# Nanobody variants against a Bacteroidota DUF5666 domain-containing protein

Target, a DUF5666 domain-containing protein from Bacteroidota: MSSPVSNRLQYDGHEKRIFQINASMSVRGNNTGSFFAFFIVKNGNSASSLDETATLMRINTTADITPVSITGTVSLNPGDFIEIWGQRVSGSGTTNLSIFSLNMSIN

Starting nanobody, numbered sequentially along the chain: QVQLQESGGGLVQAGGSLRLSCAASGSSIRHLPVGWYRQAPGKQREFVAISNSKAAGYAGSVKGRFTISRDNAKNTVYLQMNSLEPEDTAVYYCNVLKHMEYYWGQGTQVTVSA

Folding the sequences together gives this model.
């Protein structure tokens, strides 16, 4: 496995495999009380998001750094990559996230 | 491709209770985030509650009074609304997030009289 960009993990093997993904990250928002869904996305394609991996998190203040853990099972072909994406789900308005760490492992 | 239908709205006196239902068809919502939102006349739609299979969250104005729950066998999400106040009067909508797209229901009216 390799990581050619900051939040991406690429499968460099030779045949299709099923993996257990474990990911953790630390995030901070710029708004009070916003809820986010975080989930695993394959190959940068929202139609390939692994919705069953969605983790709901309230990002409460700009002062707090919040841990987020995501687990799931994914089938990967050689050259596939995965990323963690976040999407605000608690209303309207602009909300930014800062990501301070991202760790992913596969077995 | 997911269709949602809300039901359970109506007229209730202050202090009363209602349970709203959000029934889904066309796809399972078992693992998907499903939210409740409301819109009073002349106001922006506002967040009420959200859940998936792992967790639930609430807007501050309804926390302690409203409870979101799920029945996966019926592919349905509920909003139990207790201690209703006239300020809770609105059209209530559910939505589901699937593949980063929102699918909305048509809404159900809740009216809380003094």
């Amino acid at each position: 496995m390799s990581s050619p960009v900051s939040n991406r993990l690429q499968y460099d093997g030779h045949e299709k495999r099923i993996f257990q993904i474990n990911a953790s990250m630390s995030v901070r928002g710029n708004n009070t009380g916003s809820f986010f869904a975080f989930f695993i996305v394959k190959n940068g394609n929202s139609a390939s998001s692994l919705d069953e991996t969605a983790t709901l998190m309230r990002i409460n203040t700009t002062a707090d750094i919040t841990p987020v853990s995501i687990t799931g099972t994914v089938s990967l072909n050689p050259g596939d990559f995965i990323e963690i994406w976040g999407q605000r789900v608690s209303g309207s308005g602009t909300t930014n996230l800062s990501i301070f760490s991202l760790n992913m492992s596969i077995n | 491709q997911v269709q949602l239908q809300e039901s359970g709205g109506g007229l209730v006196q202050a202090g009363g209770s209602l349970r709203l239902s959000c029934a889904a068809s066309g796809s399972s919502i078992r693992h998907l985030p499903v939210g409740w939102y409301r819109q009073a006349p002349g106001k922006q739609r506002e967040f009420v509650a959200i859940s998936n299979s792992k967790a639930a969250g609430y807007a501050g104005s309804v926390k302690g009074r409203f409870t979101i729950s799920r029945d996966n066998a019926k592919n349905t999400v509920y909003l139990q609304m207790n201690s209703l106040e006239p300020e809770d009067t609105a059209v209530y909508y559910c939505n589901v997030l699937k593949h980063m797209e929102y699918y909305w229901g048509q809404g159900t009216q809740v009216t809380v009289s003094a």

All structures are predicted, and every outcome comes from comparing computed assessments of the interface, with nothing measured.

## 1. His31Tyr

The replacement His31Tyr, in the nanobody's CDR1, leaves predicted affinity about unchanged. Tyrosine rests against the target's helical Glu52 as histidine does, so either ring seems to serve. Elsewhere, the binder's His99 loses its hydrogen bond to target Ser49, at no evident cost. The starting design remains the parent sequence, the one that variants are built on and compared with.

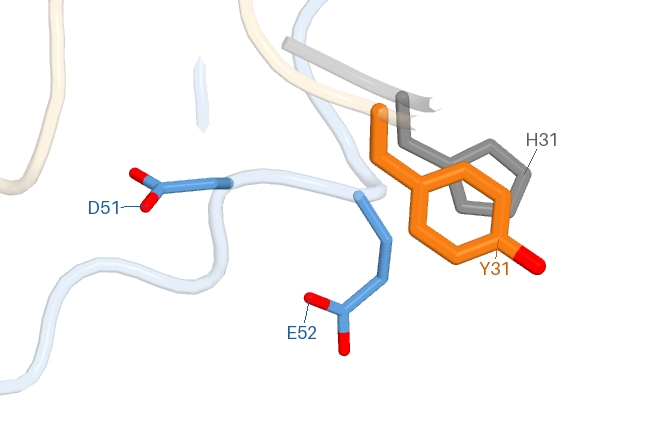
His31Tyr beside target Asp51 and Glu52, with the old side chain in gray, the new one in orange and target residues in blue. Here and below, any dashes link polar atoms that lie close in one sampled model; the text goes by what most predictions agree on, which may be fewer bonds.

## 2. Ser53Ala

Ser53Ala, in CDR2, ranks level with the parent sequence and is not kept. Neither residue makes a lasting contact with the target, which probably explains why the hydroxyl is dispensable.

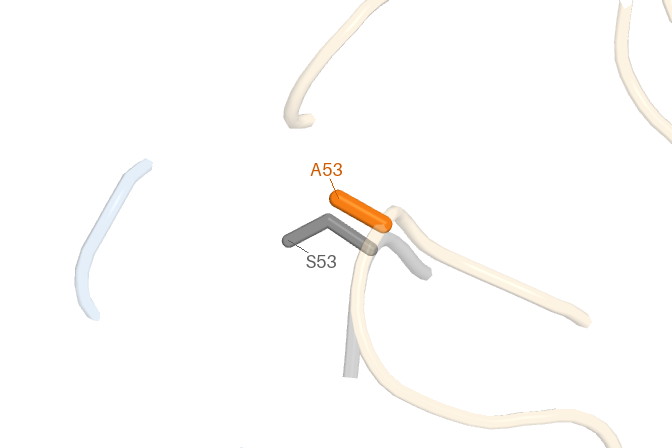
Ser53Ala, with no target residue near enough to be drawn.

## 3. Pro33Arg

Pro33Arg, in CDR1, is predicted to diminish binding sharply. The parent's proline lies against target Ala54 and Leu56, whereas the variant cannot be placed reliably on the target. A long, charged side chain likely fits poorly on this nonpolar patch, and the loop may also miss proline's rigidity. Pro33 stays.

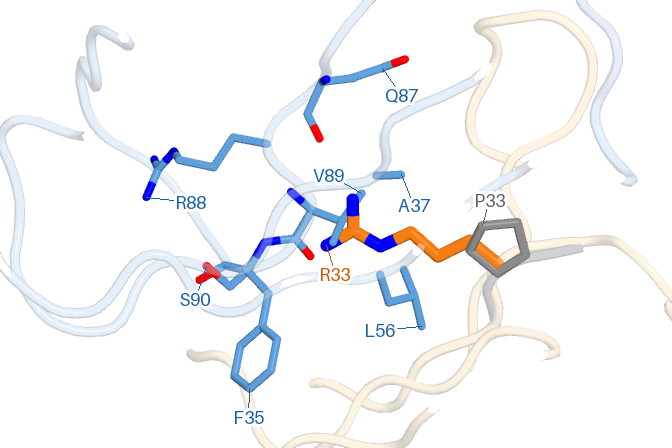
Pro33Arg, overlaid on the earlier design's pose, near target Phe35, Ala37, Leu56 and Val89.

## 4. Leu97Thr

With Leu97Thr in CDR3, predicted affinity decreases. Threonine keeps leucine's contact with target Gln87 and adds Val89. The binder's His31 gains contact with target Asp51 and its His99 with Ser46, but His99 loses a hydrogen bond to the Ala47 backbone. Leucine may fill this space better than a short, polar side chain, and it is retained.

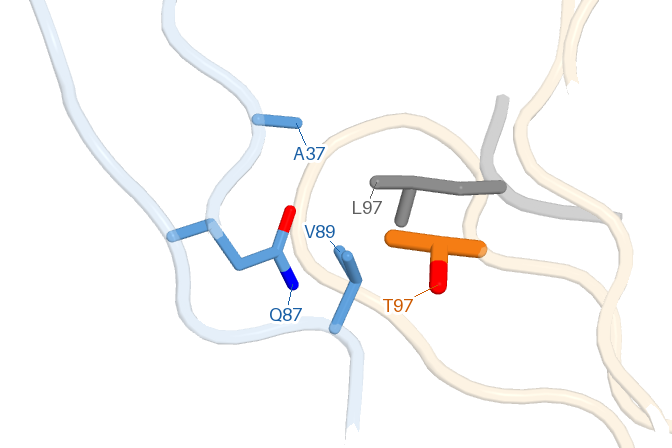
Leu97Thr with target Ala37, Gln87 and Val89.

## 5. Met100Asn

The CDR3 variant Met100Asn is expected to be a much weaker binder. Methionine nestles among target Phe39, Ser46, Trp85 and Gln87, and its backbone hydrogen-bonds to Gln87. With asparagine, no dependable binding mode emerges. A strongly polar amide is probably a poor partner for this aromatic-lined pocket, and the parent sequence stands.

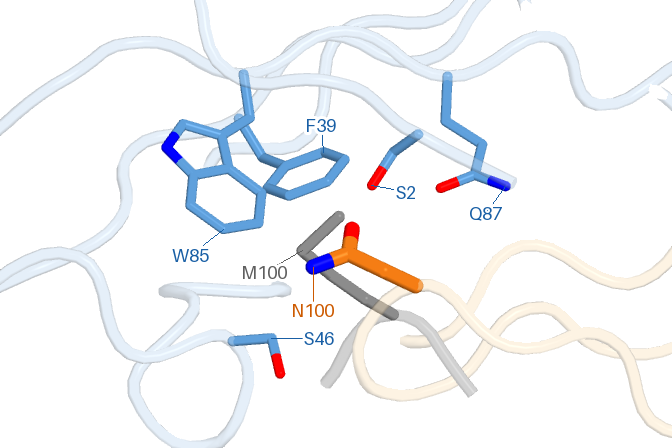
Met100Asn with target Phe39, Ser46, Trp85 and Gln87.

## 6. Tyr58Met

Tyr58Met, in CDR2, scores on a par with the parent sequence. Tyrosine only grazes target Phe35 and Arg58, while methionine hydrogen-bonds to that arginine through its own backbone. Such a bond needs no particular side chain and brings no apparent gain, so the replacement is set aside.

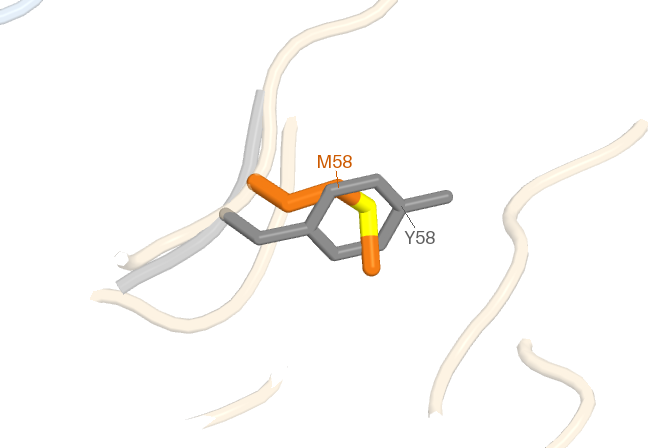
Tyr58Met, with no target residue within drawing range.

## 7. Ile50Phe

Ile50Phe, also in CDR2, ranks far lower than the parent sequence. Isoleucine sits in a hydrophobic cluster with target Phe35, Leu56 and Val89, and the variant's position on the target becomes uncertain. Phenylalanine is also nonpolar, so the likely problem is a bulky ring in a space that is already filled. Ile50 stays.

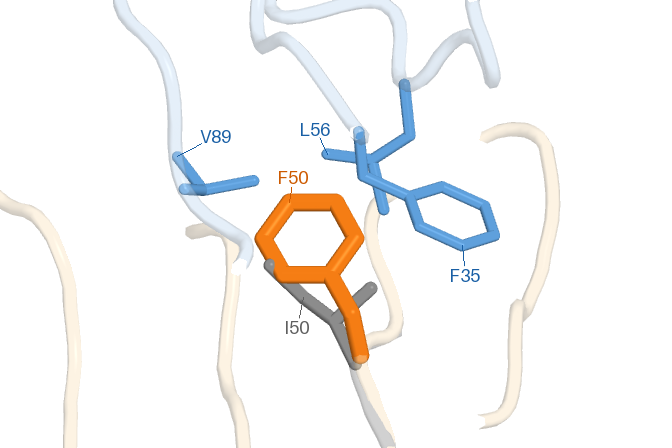
Ile50Phe, overlaid on the earlier design's pose, with target Phe35, Leu56 and Val89.

## 8. Met100Thr and Tyr102Phe

Together, the CDR3 replacements Met100Thr and Tyr102Phe are predicted to boost binding. Threonine still touches target Phe39, Ser46 and Trp85 and keeps the backbone hydrogen bond to Gln87, though it no longer packs against that residue. Phenylalanine trades tyrosine's hydrogen bond to the target's Arg88 backbone for nonpolar contact with Val89. Neither can be credited individually. Both are carried forward in the new parent sequence.

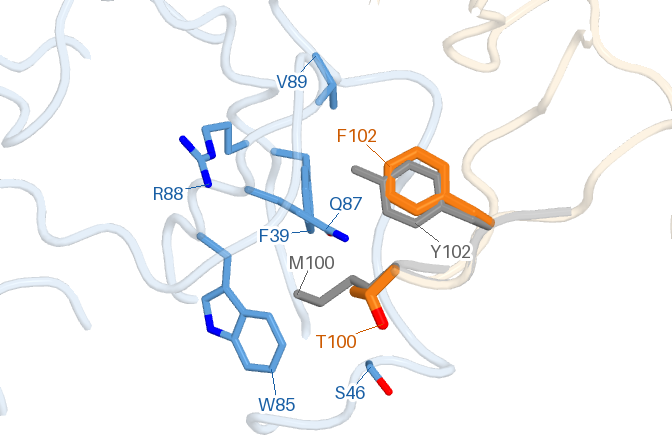
Met100Thr and Tyr102Phe with target Phe39, Trp85, Gln87, Arg88 and Val89.

## 9. His99Arg and Thr100Leu

Combining His99Arg and Thr100Leu in CDR3 gives a variant that scores below the new parent sequence. Arginine stays against target Ala47 and bonds to its backbone, but lacks histidine's hydrogen bonds to Ser49 and Asp51. Leucine occupies the Phe39 and Trp85 pocket and, along with the binder's Phe102, now leans on target Gln87, but its backbone bond to Gln87 is gone. Either replacement could be responsible, and both are dropped.

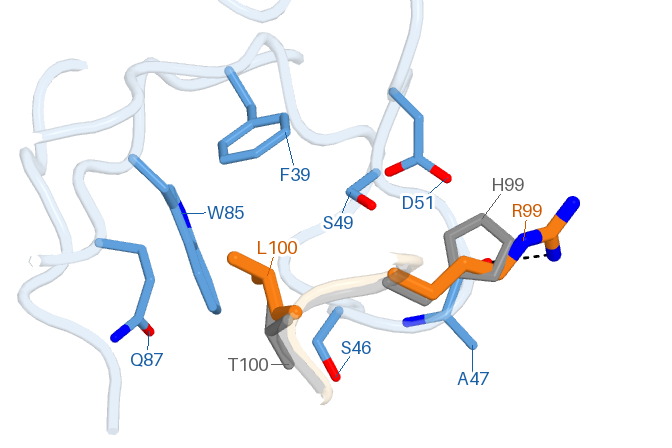
His99Arg and Thr100Leu with target Phe39, Ala47, Ser49, Asp51, Trp85 and Gln87.

## 10. Lys54Glu and Phe102Leu

Predicted affinity decreases steeply when Lys54Glu in CDR2 is paired with Phe102Leu in CDR3. In the parent, the lysine brushes the target's Glu52 to Thr55 stretch and Thr71, and the phenylalanine rests on Val89. The variant finds no convincing placement. A negative charge near target Glu52, the loss of the ring, or both could be the cause. Neither replacement is kept.

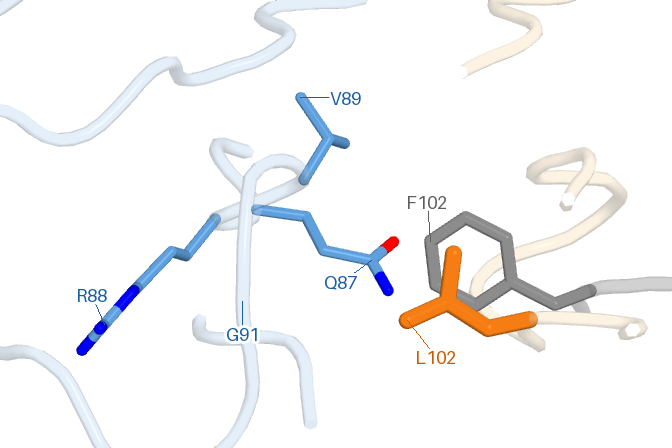
Phe102Leu with target Gln87, Arg88, Val89 and Gly91.

## 11. Leu32Phe and Thr100Val

Leu32Phe in CDR1 with Thr100Val in CDR3 is expected to be a far weaker binder. Phenylalanine meets target Asp51 as leucine does. Valine keeps threonine's packing with target Phe39, Ser46 and Trp85 but loses the backbone hydrogen bond to Gln87. These modest differences do not readily explain so large a drop, and the parent sequence is unchanged.

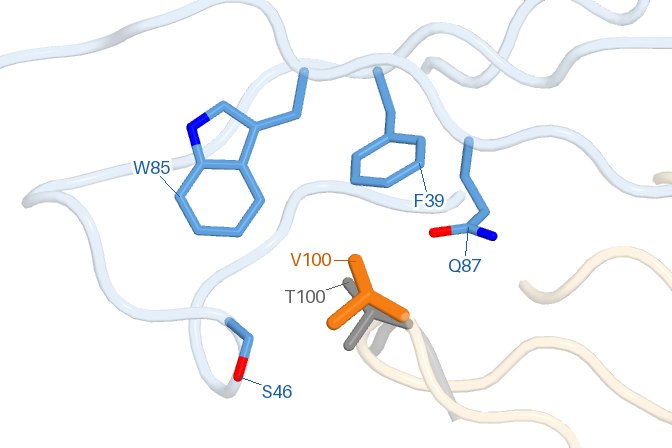
Thr100Val with target Phe39, Ser46, Trp85 and Gln87.

## 12. Phe102Ile

Phe102Ile, in CDR3, ranks lower than the parent sequence. Isoleucine gives up the packing on target Val89 and only skims Gln87 and Arg88. New contacts, from the binder's framework Tyr37 to target Ser90 and from its Leu97 to Val89, apparently do not compensate. A short, branched side chain may lack the necessary reach, so Phe102 stays.

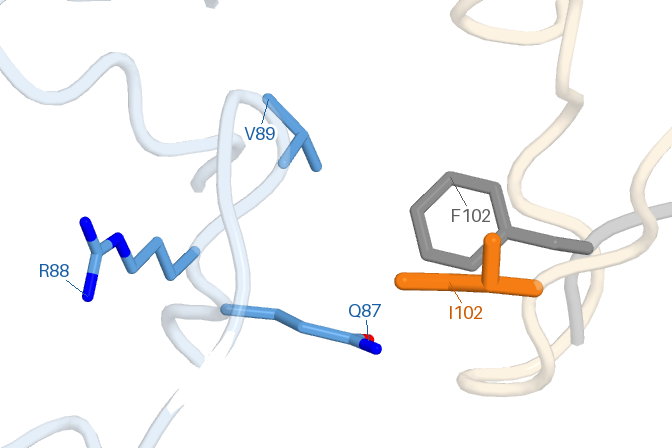
Phe102Ile with target Gln87, Arg88 and Val89.

## 13. Phe102Lys

Phe102Lys makes no clear difference to predicted binding. Lysine has only glancing contact with target Gln87, Arg88 and Val89, so firm packing on Val89 appears optional. A long, flexible side chain may adapt here in a way isoleucine cannot, though the contacts do little to separate them. The parent keeps its phenylalanine.

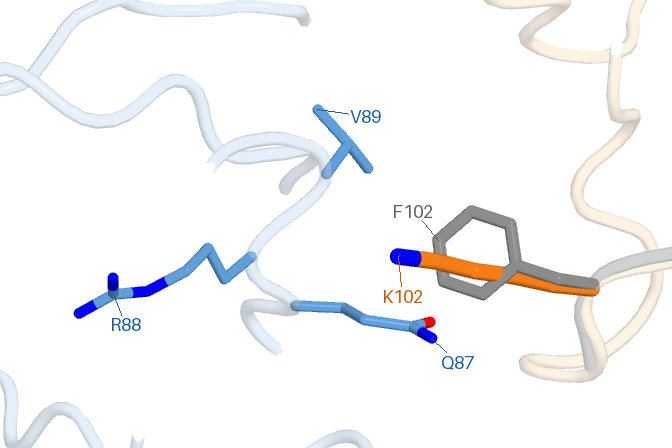
Phe102Lys with target Gln87, Arg88 and Val89.

## 14. Leu97Phe

Leu97Phe, in CDR3, is predicted to diminish binding. The ring adds target Phe39 and Val89 to the existing Gln87 contact, while the binder's His99 loses its hydrogen bonds to Ser49 and Asp51. The extra bulk may nudge the loop out of place. With threonine also ranking lower, leucine looks well matched to the space and is retained.

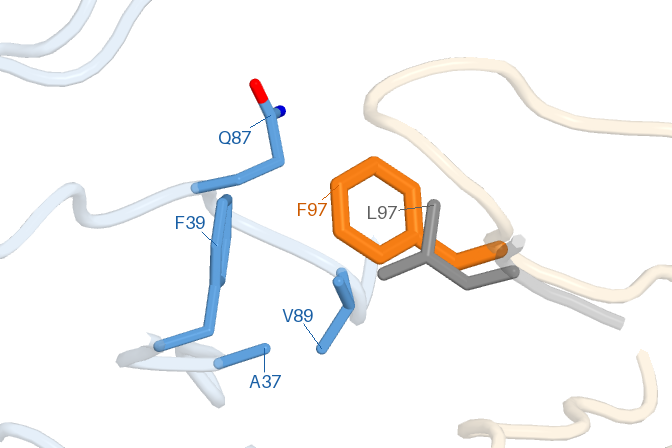
Leu97Phe with target Ala37, Phe39, Gln87 and Val89.

## 15. Lys98Arg

Predicted affinity holds steady with Lys98Arg in CDR3. Both side chains make only marginal contact with target Asp51, and both offer it a positive charge, which may be why they are interchangeable. Lys98 remains.

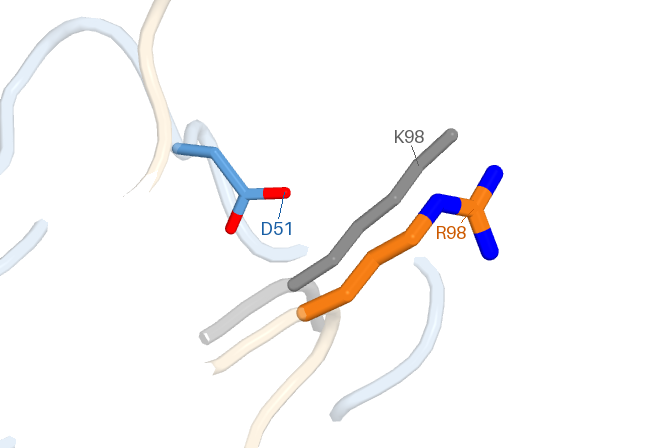
Lys98Arg beside target Asp51.

## 16. His99Tyr

His99Tyr, in CDR3, scores far below the parent sequence. Histidine lies against target Ala47 and hydrogen-bonds to Ser49 and Asp51, whereas the tyrosine variant has no trustworthy bound arrangement. The larger ring, lacking histidine's nitrogens, may not fit this polar stretch of the target. The replacement is discarded.

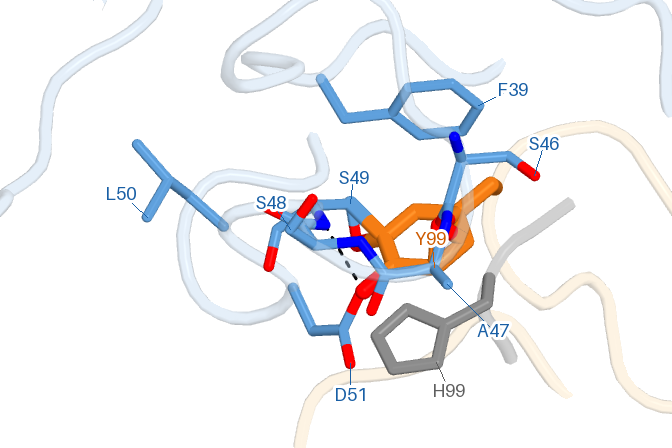
His99Tyr with target Ser46, Ala47, Ser49 and Asp51.

## 17. Thr100Phe

With Thr100Phe in CDR3, the nanobody is expected to be a stronger binder. Phenylalanine keeps threonine's contacts with target Phe39, Ser46 and Trp85 and extends to Val41, Ser49, Gly86 and Gln87. The binder's Pro33 and Leu97 now also touch target Phe39, and its His31 reaches Asp51.

The backbone hydrogen bond to Gln87 disappears, as do those from the binder's His99 to Ser49 and Asp51. Filling the aromatic pocket seems to outweigh these losses. This variant becomes the parent sequence.

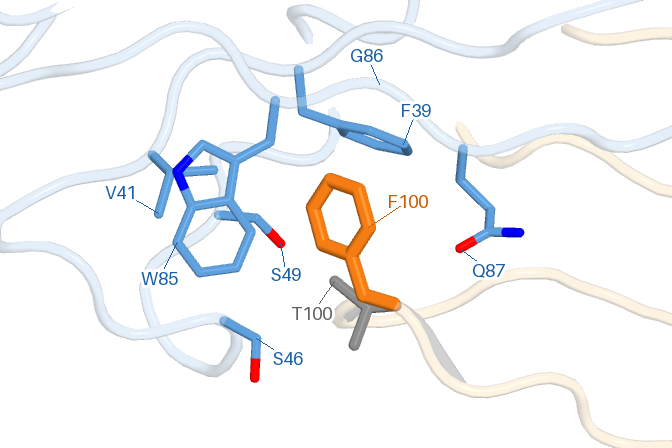
Thr100Phe with target Phe39, Val41, Ser46, Ser49, Trp85, Gly86 and Gln87.

## 18. Pro33Glu and Asn52Leu

Pro33Glu in CDR1 and Asn52Leu in CDR2 together rank much lower than the parent sequence. There, proline touches target Phe39, Ala54 and Leu56, while asparagine rests on Leu56 and hydrogen-bonds to the Ala54 backbone. The variant cannot be positioned with any certainty. Glutamate brings charge to a nonpolar patch, as arginine did, and leucine's side chain cannot hydrogen-bond, so either may contribute. Both are rejected.

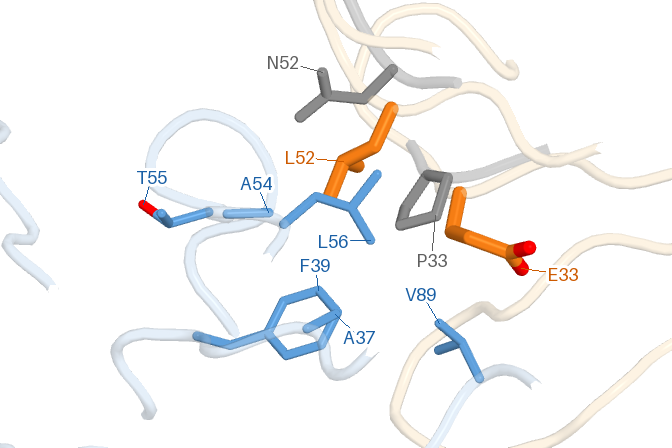
Pro33Glu and Asn52Leu with target Phe39, Ala54, Thr55 and Leu56.

## 19. Phe100Met

Phe100Met, which restores the starting residue in CDR3, is predicted to diminish binding greatly. Methionine regains the backbone hydrogen bond to target Gln87, and the binder's His99 bonds to Ser49 again. However, position 100 no longer packs against target Val41, Ser49 or Gly86, and the added contacts of the binder's His31, Pro33 and Leu97 vanish. This supports the inference that the ring's fit matters more than those hydrogen bonds. Phe100 stays.

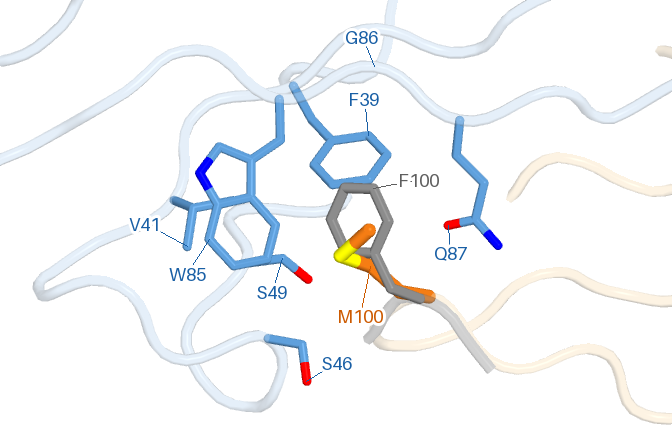
Phe100Met with target Phe39, Val41, Trp85, Gly86 and Gln87.

## The final design

The best design is variant 17, which carries Met100Phe and Tyr102Phe relative to the start. It ranks far higher than the starting nanobody, although its predicted interface is only moderately certain.

Final sequence: QVQLQESGGGLVQAGGSLRLSCAASGSSIRHLPVGWYRQAPGKQREFVAISNSKAAGYAGSVKGRFTISRDNAKNTVYLQMNSLEPEDTAVYYCNVLKHFEFYWGQGTQVTVSA

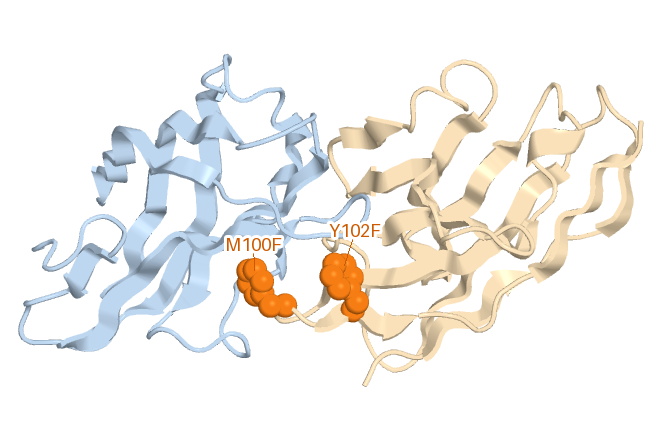
The final complex, with the target in pale blue, the binder in pale orange and the side chains that differ from the start as orange spheres.

## What this target wants from a binder

Above all, the predictions favor phenylalanine at binder position 100, filling the pocket around target Phe39, Val41 and Trp85 even at the expense of nearby hydrogen bonds. They also favor compact nonpolar residues on the adjoining surface: Pro33 on target Phe39, Ala54 and Leu56, Ile50 on Phe35, Leu56 and Val89, and Leu97 on Phe39 and Gln87.

Polar contacts border this core. In the final model, the binder's His99, Asn52 and Tyr37 hydrogen-bond to the target backbone at Ala47, Ala54 and Val89 respectively, and its Lys98 forms a salt bridge with Asp51. The framework's Phe47 covers target Phe35 and Ser90, though neither it nor Tyr37 is varied here. Binder position 102 accepts phenylalanine or lysine, and positions 31, 53, 58 and 98 tolerate the replacements tried.

The predictions argue against charge at binder position 33, larger aromatic rings at 50, 97 and 99, threonine at 97, asparagine at 100 and isoleucine at 102. They favor a side chain that matches its space, since added contacts alone do not reliably raise predicted affinity.